# Varying an antibody Fv against a Turicibacter PTS sugar transporter

The target, a PTS sugar transporter from Turicibacter (possibly a single domain of it): MRMYQIKFHSIEDVKAFVNIANHYGYEIQLQRDAYQVDAKSILGVLSLGIGVPMTVLAYTLNASALKRELTSYLI

The starting antibody Fv: VH: EVQLLESGGGLVQPGGSLRLSCAASGFTFRHSESSWVRQAPGKGLELVSDIRSKDDDLATYYSDSVKDRFTISRDDSKNTLYLQMNSLRAEDTAVYYCTVTTTDDKVYWGQGTLVTVSS VL: DIQLTQSPSSLSASVGDRVTITCRASQSSPYKFNNSNHWYQQKPGKAPKLLIYRTSNLASGVPSRFSGSGSGTDFTLTISSLQPEDFATYYCQHFLQLPFTFGGGTKVEIK

Backbone model:
Amino acid sequence: MRMYQIKFHSIEDVKAFVNIANHYGYEIQLQRDAYQVDAKSILGVLSLGIGVPMTVLAYTLNASALKRELTSYLI
Amino acid sequence: EVQLLESGGGLVQPGGSLRLSCAASGFTFRHSESSWVRQAPGKGLELVSDIRSKDDDLATYYSDSVKDRFTISRDDSKNTLYLQMNSLRAEDTAVYYCTVTTTDDKVYWGQGTLVTVSS
Amino acid sequence: DIQLTQSPSSLSASVGDRVTITCRASQSSPYKFNNSNHWYQQKPGKAPKLLIYRTSNLASGVPSRFSGSGSGTDFTLTISSLQPEDFATYYCQHFLQLPFTFGGGTKVEIK
């Protein structure tokens, strides 16, 4: 399982992130503090907000392709 | 087509050293997680060491049985994985497999190279 | 470390039989274990070959008679109609965290 820290700067970042997450067959979750949502759900991700640090949880051994697509959001 | 070719195995005395190499082709090696897995004669499979891609800072893992004696490394410019084995013991006798995990979680294996540690 | 117990350690079956091999993990991780298991086939003198990845996905070129399932601590490999070429040893692997661990293997013999 792999973890990355990200931050969204706009709603367009959220849309792009959810689209990226839906390219992968493995489970991906997005966590902010105690809240954890399916990263493939636009409504779930929007519920966590914008402008705050979040953790991507990728349920895979090798998430390097996902990490590269997330470069503009990485902290 | 994914291909992995191990080399560098052979017969060595206890306390000796060997360097294994694994040449990779047919995929983007620099994005793979790579491992050495061994199988002693008639036994099961055991992880020896693992090295992550550069995307995960080339982080390494060693099993307790080889820690401080073996060193895993990779050269992404040559698409090659290495295992430096020092202070070899009889219990290190095994077929050593190079494995890679690609970004879709598929795992590919080389044909293996035999290491025999014997007086 | 997550230890895997495969069952049975060996079995003998006829061509056309349905075969089920189980793999049990010693504990659940603190993370939800969905799709945490791989299955391999190994024939004598050959390297292991990936059959099933992420618990239930069929690897390229693997016949559809092979299937995988499971979650949490319990995983299964099923061969729906055993063929003569399925004589091999089968290994499960936990892969989501290091160290990767393998089951002890299940030797399948064709009667």

The site centered on the target's Tyr59–Asn62 loop, flanked by its N-terminal residues and a helix carrying Ser64 and Arg68. The heavy chain met Leu61, Asn62, the helix and Arg2, while the light chain covered Met1, Tyr26 and the Tyr59 side of the loop. Residues are numbered sequentially along each chain, not by an antibody scheme.

All structures and binding effects here were computed, not measured. Each variant was built on and compared with the template, the best design up to that point.

## 1. Light-chain F95W

With F95W in place, the Fv was predicted to roughly match the template. Light-chain Phe95, in CDR-L3, only grazed target Leu61, whereas the larger tryptophan rested against both Thr60 and Leu61. The extra contact brought no clear benefit, so phenylalanine stayed.

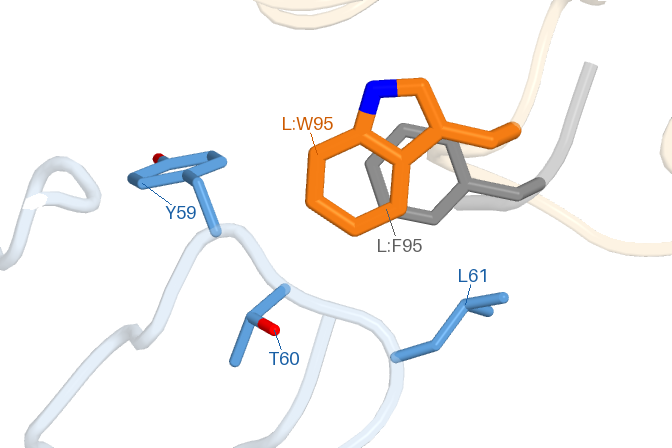
Light-chain F95W beside target Tyr59, Thr60 and Leu61, with the old side chain gray, the new one orange and target residues blue. These views use one predicted model apiece and draw its polar contacts as dashes; the text goes by what most predictions agree on, which may be fewer bonds.

## 2. Heavy-chain S32E+D56S+D105N

Of the template and the S32E+D56S+D105N variant, the template was by far the better predicted binder. Heavy-chain Asp56 had formed a salt bridge with target Arg2 and a hydrogen bond to Tyr4, Asp105 had hydrogen-bonded to target Thr60, and Ser32 had brushed target Asn62. Removing two engaged carboxylates may have been costly, but the variant could not be placed reliably, and no single mutation could be blamed.

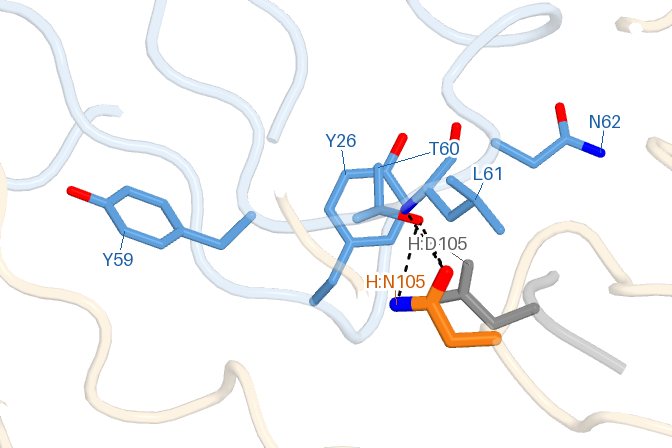
Heavy-chain D105N near target Tyr26 and the Tyr59–Asn62 loop.

## 3. Heavy-chain S32D+D105W and light-chain N34D

Modelled binding of the S32D+D105W+N34D variant fell far below the template's. A bulky indole replaced heavy-chain Asp105, the partner of target Thr60, while acids replaced heavy-chain Ser32 and light-chain Asn34, which had little or no target contact. The binding mode was again uncertain. This variant and the previous one both altered heavy-chain positions 32 and 105, casting suspicion on those without separating them.

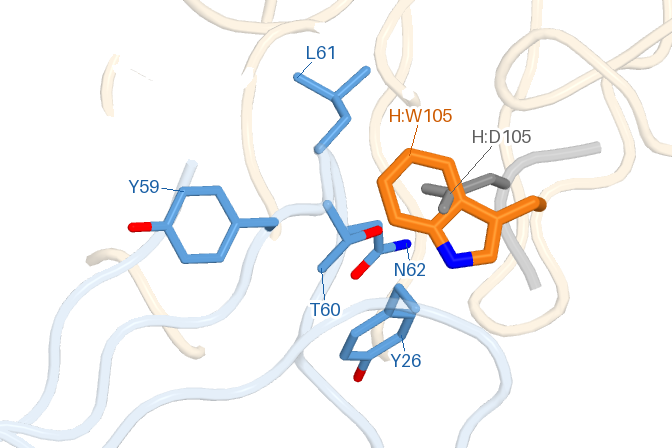
Heavy-chain D105W, laid onto the template's pose, near target Tyr26 and the Tyr59–Asn62 loop.

## 4. Heavy-chain D55R+T102N and light-chain F95Y

Adopting D55R+T102N+F95Y was expected to leave the target held far more weakly. Heavy-chain Asp55, in CDR-H2, had lain against target Ser64, made a backbone hydrogen bond with Lys67 and paired with Arg68. The other two residues had only skimmed the target. An arginine facing this basic helix plausibly caused repulsion, although no dependable pose emerged and D55R was never tested alone.

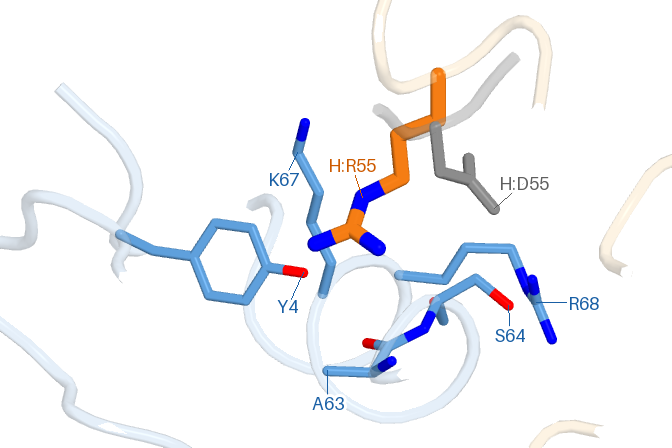
Heavy-chain D55R, laid onto the template's pose, near target Ser64, Lys67 and Arg68.

## 5. Heavy-chain T102D

Carrying T102D, the Fv was predicted to outbind the template. Threonine and aspartate at this CDR-H3 position both made only glancing contact with target Asn62, so the contacts did not explain the gain. Added negative charge may have suited a site bearing arginines and a lysine. This variant became the template.

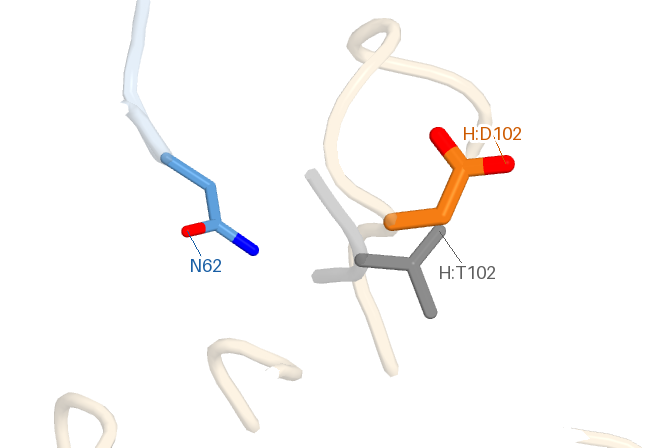
Heavy-chain T102D beside target Asn62.

## 6. Light-chain P30K+K32P+Q97L

Between the P30K+K32P+Q97L variant and the template, the computation favored the variant. None of the three original residues had steady contact with the target, and neither did the new light-chain Lys30 or Leu97. Pro32, however, settled against target Tyr59. Nearby in CDR-L1, Phe33 gained contact with target Met1, and Asn35 hydrogen-bonded to target Glu27.

Proline restricts the backbone, so moving it may have reshaped the loop to fit this surface. The credit belonged to the set, and all three mutations were carried forward.

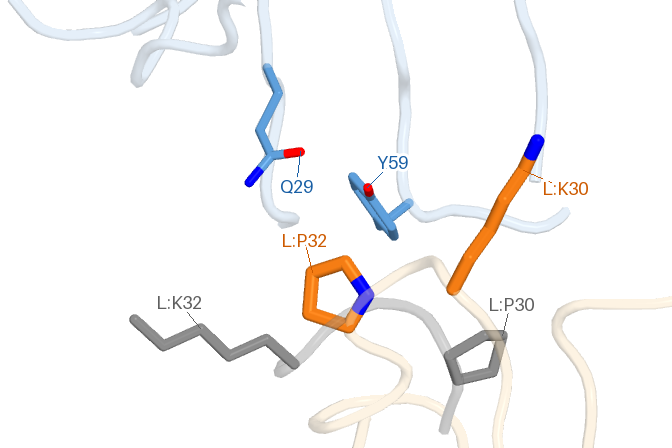
Light-chain K32P and P30K near target Gln29 and Tyr59.

## 7. Heavy-chain S53A

The S53A variant's predicted binding surpassed the template's. Heavy-chain Ser53, in CDR-H2, had lightly touched target Ser64, and alanine lightly touched both Asn62 and Ser64.

The larger changes occurred around it. Heavy-chain Asp56 gained a salt bridge and a backbone hydrogen bond with target Lys67, and Glu33 came against target Asn62. Meanwhile, heavy-chain His31 let go of target Arg68, and Asp55 left target Ser64. Dropping the hydroxyl perhaps let the loop seat differently against the helix. S53A joined the template.

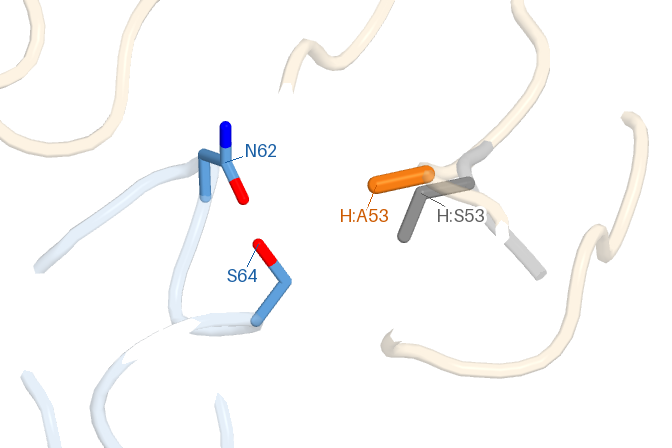
Heavy-chain S53A beside target Asn62 and Ser64.

## 8. Heavy-chain E33S

Were E33S adopted, the modelled grip on the target would weaken. Heavy-chain Glu33, in CDR-H1, had nestled against target Leu61 and Asn62. The shorter serine traded this for a hydrogen bond to Asn62, and light-chain Leu98 picked up contact with Leu61. However, heavy-chain His31 lost its backbone hydrogen bonds to target Asn62 and Ser64, and Arg52 no longer leaned on target Arg2. Glutamate's reach or charge apparently helped organize its neighbors, and it was kept.

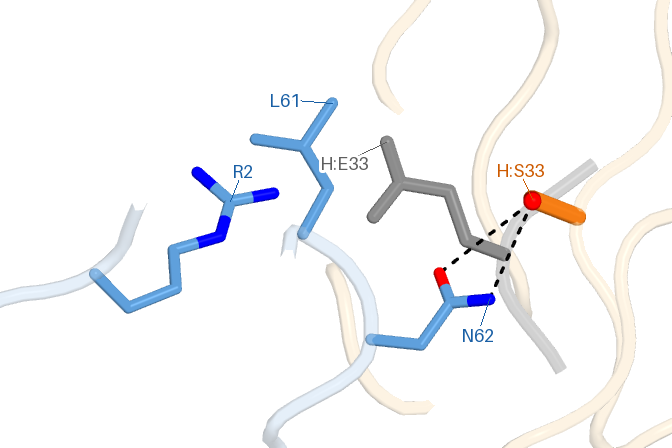
Heavy-chain E33S near target Arg2, Leu61 and Asn62.

## 9. Heavy-chain E33Y

With E33Y, the Fv was computed to underperform the template by a wide margin. Tyrosine kept contact with target Leu61 but not Asn62. Light-chain Leu98 gained contact with Leu61 while Phe100 lost it. The salt bridge from heavy-chain Asp56 to target Lys67 also disappeared, as did the backbone hydrogen bond that heavy-chain Asp102 made with Asn62 in the template. Since both smaller and larger neutral residues did worse, glutamate probably supplied a useful combination of size and charge.

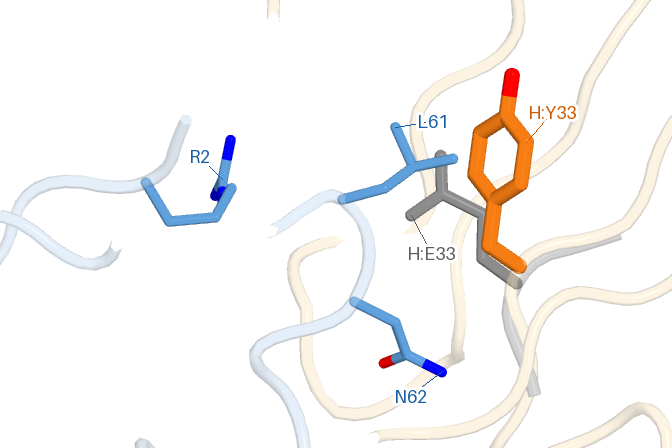
Heavy-chain E33Y near target Arg2, Leu61 and Asn62.

## 10. Heavy-chain R52D

Of the R52D variant and the template, the far stronger predicted binder was the template. Heavy-chain Arg52, in CDR-H2, had lain against target Arg2 despite their like charges, and aspartate turned that pairing into a salt bridge. But heavy-chain Asp56 lost its own bridge to Arg2 and its backbone hydrogen bond with target Lys67, while light-chain Phe33 left target Met1.

New contacts from heavy-chain His31 to target Arg68 and light-chain Leu98 to target Leu61 did not compensate. The new salt bridge seemed merely to displace an existing one.

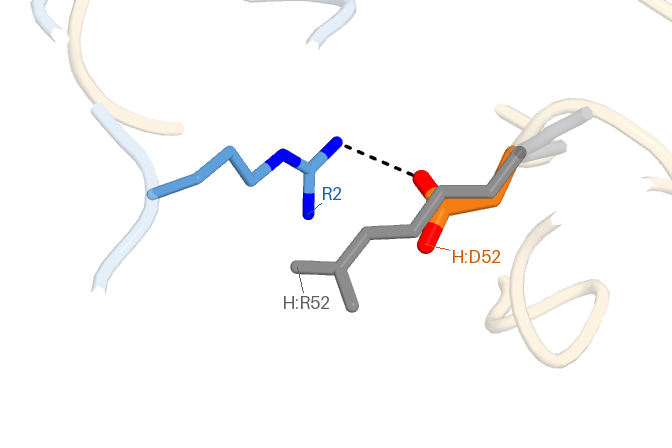
Heavy-chain R52D beside target Arg2.

## 11. Heavy-chain A53H

In the model, the A53H variant's binding trailed the template's. Where alanine had hardly reached the target, histidine hydrogen-bonded to Asn62 and pressed on Ser64. Heavy-chain His31 regained target Arg68 and Asp55 regained target Ser64, but Asp56 lost its backbone hydrogen bond with target Lys67, and light-chain Arg54 no longer rested on target Gly25. Alanine had now beaten both serine and histidine, suggesting that a small nonpolar residue best allowed its neighbors to engage.

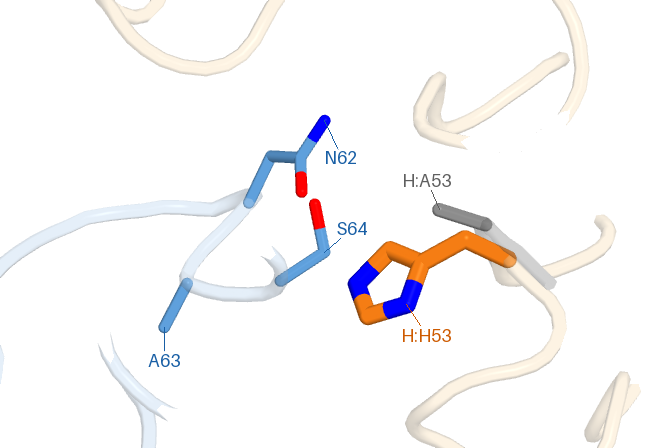
Heavy-chain A53H beside target Asn62, Ala63 and Ser64.

## 12. Heavy-chain D56E

With D56E adopted, the target was expected to be held about as tightly as before. Heavy-chain Asp56 had bridged to target Arg2 and Lys67. The longer glutamate kept Arg2 and gave up Lys67, instead hydrogen-bonding to Tyr4 and the backbone of Ala63 and Ser64. Heavy-chain Asp55 took over a backbone hydrogen bond with Lys67 and lay closer against the helix. The two networks appeared interchangeable, and the template retained aspartate.

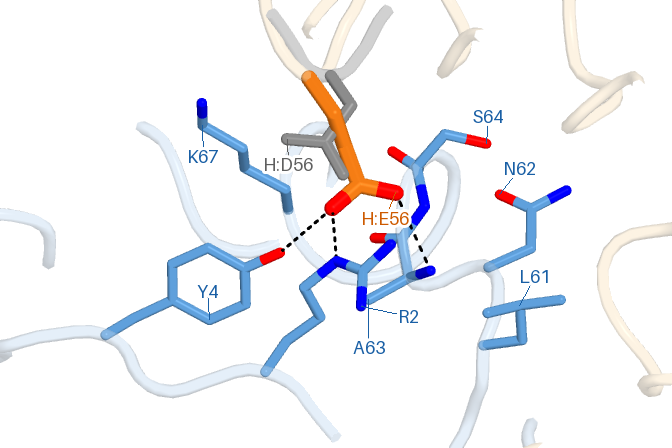
Heavy-chain D56E among target Arg2, Tyr4, Ala63, Ser64 and Lys67.

## 13. Heavy-chain T101I

Bearing T101I, the Fv was predicted to bind less well than the template. Like threonine, isoleucine at this CDR-H3 position touched target Leu61 and made a backbone hydrogen bond with Asn62. The losses lay elsewhere: heavy-chain Asp105 no longer hydrogen-bonded to the Leu61 backbone, and light-chain Phe33 left target Met1 and Tyr59. Extra bulk or the missing hydroxyl may have shifted the fit, even though a hydrophobic residue would seem a natural partner for leucine.

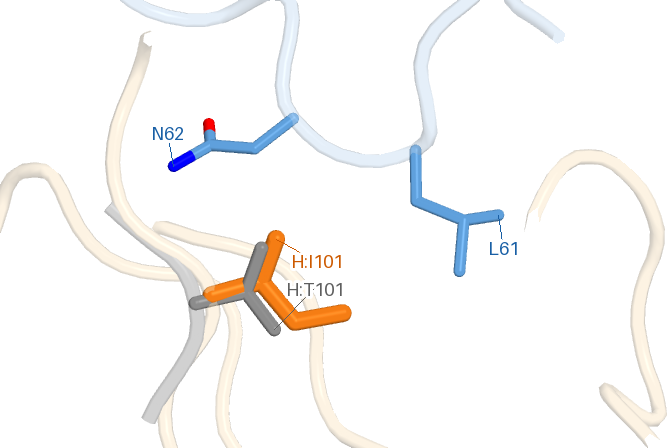
Heavy-chain T101I beside target Leu61 and Asn62.

## 14. Heavy-chain R52N

Between the template and the R52N variant, the better modelled binder was the template. Asparagine removed the like-charge pairing but scarcely reached target Arg2 or Leu61. Light-chain Leu98 gained contact with Leu61, while heavy-chain Thr101 lost it and light-chain Phe33 left target Met1. Both short replacements for Arg52 had fared worse, suggesting that its long side chain contributed more than any repulsion cost, perhaps because nearby heavy-chain acids offset its charge.

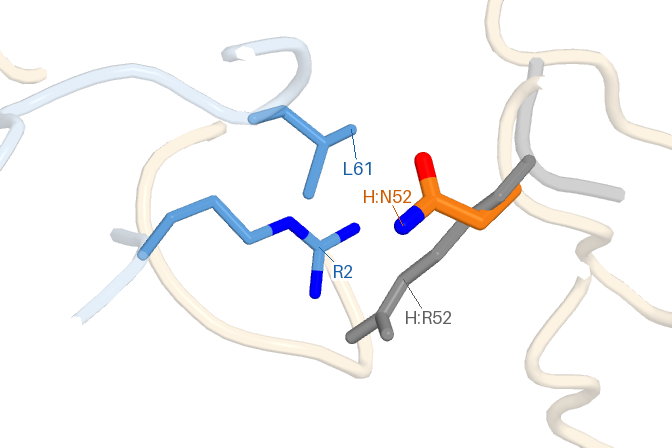
Heavy-chain R52N near target Arg2 and Leu61.

## 15. Light-chain Y31D

The Y31D variant's computed binding fell short of the template's. Light-chain Tyr31, in CDR-L1, had covered a hydrophobic patch formed by target Met1, Met3, Leu57 and Tyr59. Aspartate made no lasting contact, and light-chain Phe33 also lost Met1 and Tyr59, although heavy-chain Asp55 drew against target Arg68. A short, charged side chain was presumably unable to replace the ring on this nonpolar surface.

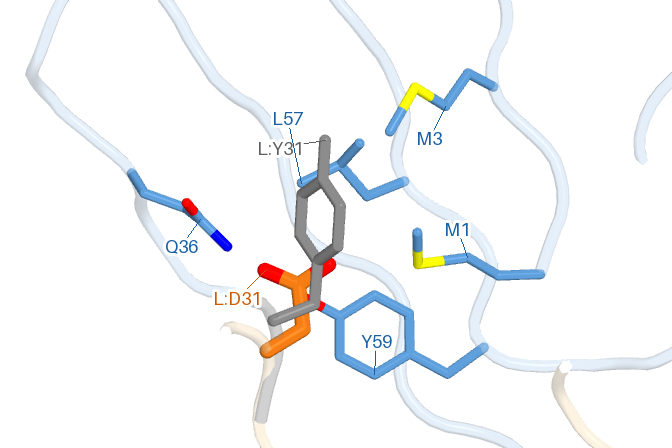
Light-chain Y31D near target Met1, Met3, Gln36, Leu57 and Tyr59.

## The best design and what the target favors

The best design was variant 7, combining heavy-chain S53A+T102D with light-chain P30K+K32P+Q97L. Its interface was modelled with confidence, and it was predicted to bind far better than the starting Fv.

Its sequence: VH: EVQLLESGGGLVQPGGSLRLSCAASGFTFRHSESSWVRQAPGKGLELVSDIRAKDDDLATYYSDSVKDRFTISRDDSKNTLYLQMNSLRAEDTAVYYCTVTDTDDKVYWGQGTLVTVSS VL: DIQLTQSPSSLSASVGDRVTITCRASQSSKYPFNNSNHWYQQKPGKAPKLLIYRTSNLASGVPSRFSGSGSGTDFTLTISSLQPEDFATYYCQHFLLLPFTFGGGTKVEIK

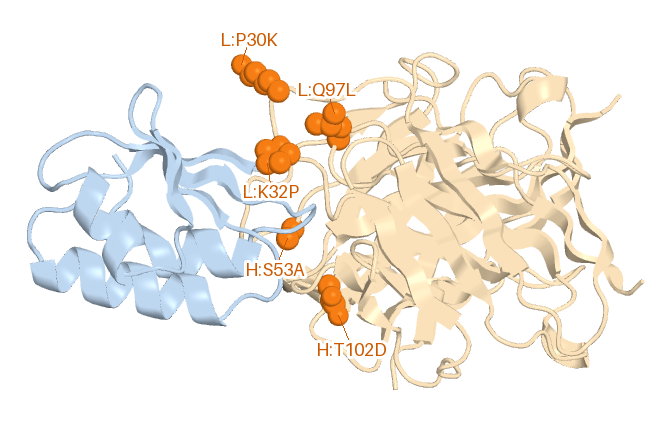
The final complex, with the target pale blue, the Fv pale orange and side chains that differ from the start as orange spheres.

Toward the target's basic Arg2, Lys67 and Arg68, the predictions favored heavy-chain acids: Asp55, and either aspartate or glutamate at position 56. Beside them, they preferred the long Arg52 and the small Ala53.

Around the target's Thr60–Asn62 stretch, they favored heavy-chain Glu33, Thr101 and Asp102, with Asp105 and the His31 backbone supplying hydrogen bonds. Light-chain Leu96 and Phe100 added nonpolar contact. Over the target's Met1–Tyr59 patch, they favored an aromatic light-chain Tyr31, accompanied in the best design by Pro32 and Phe33.

The predictions argued against shortening heavy-chain Arg52, replacing Glu33 with a neutral residue, enlarging Ala53 or Thr101, or putting an acid at light-chain position 31. Less certainly, they discouraged removing the acids at heavy-chain positions 55, 56 and 105. A new hydrogen bond or salt bridge was no guarantee of better predicted binding when neighboring contacts were lost in exchange.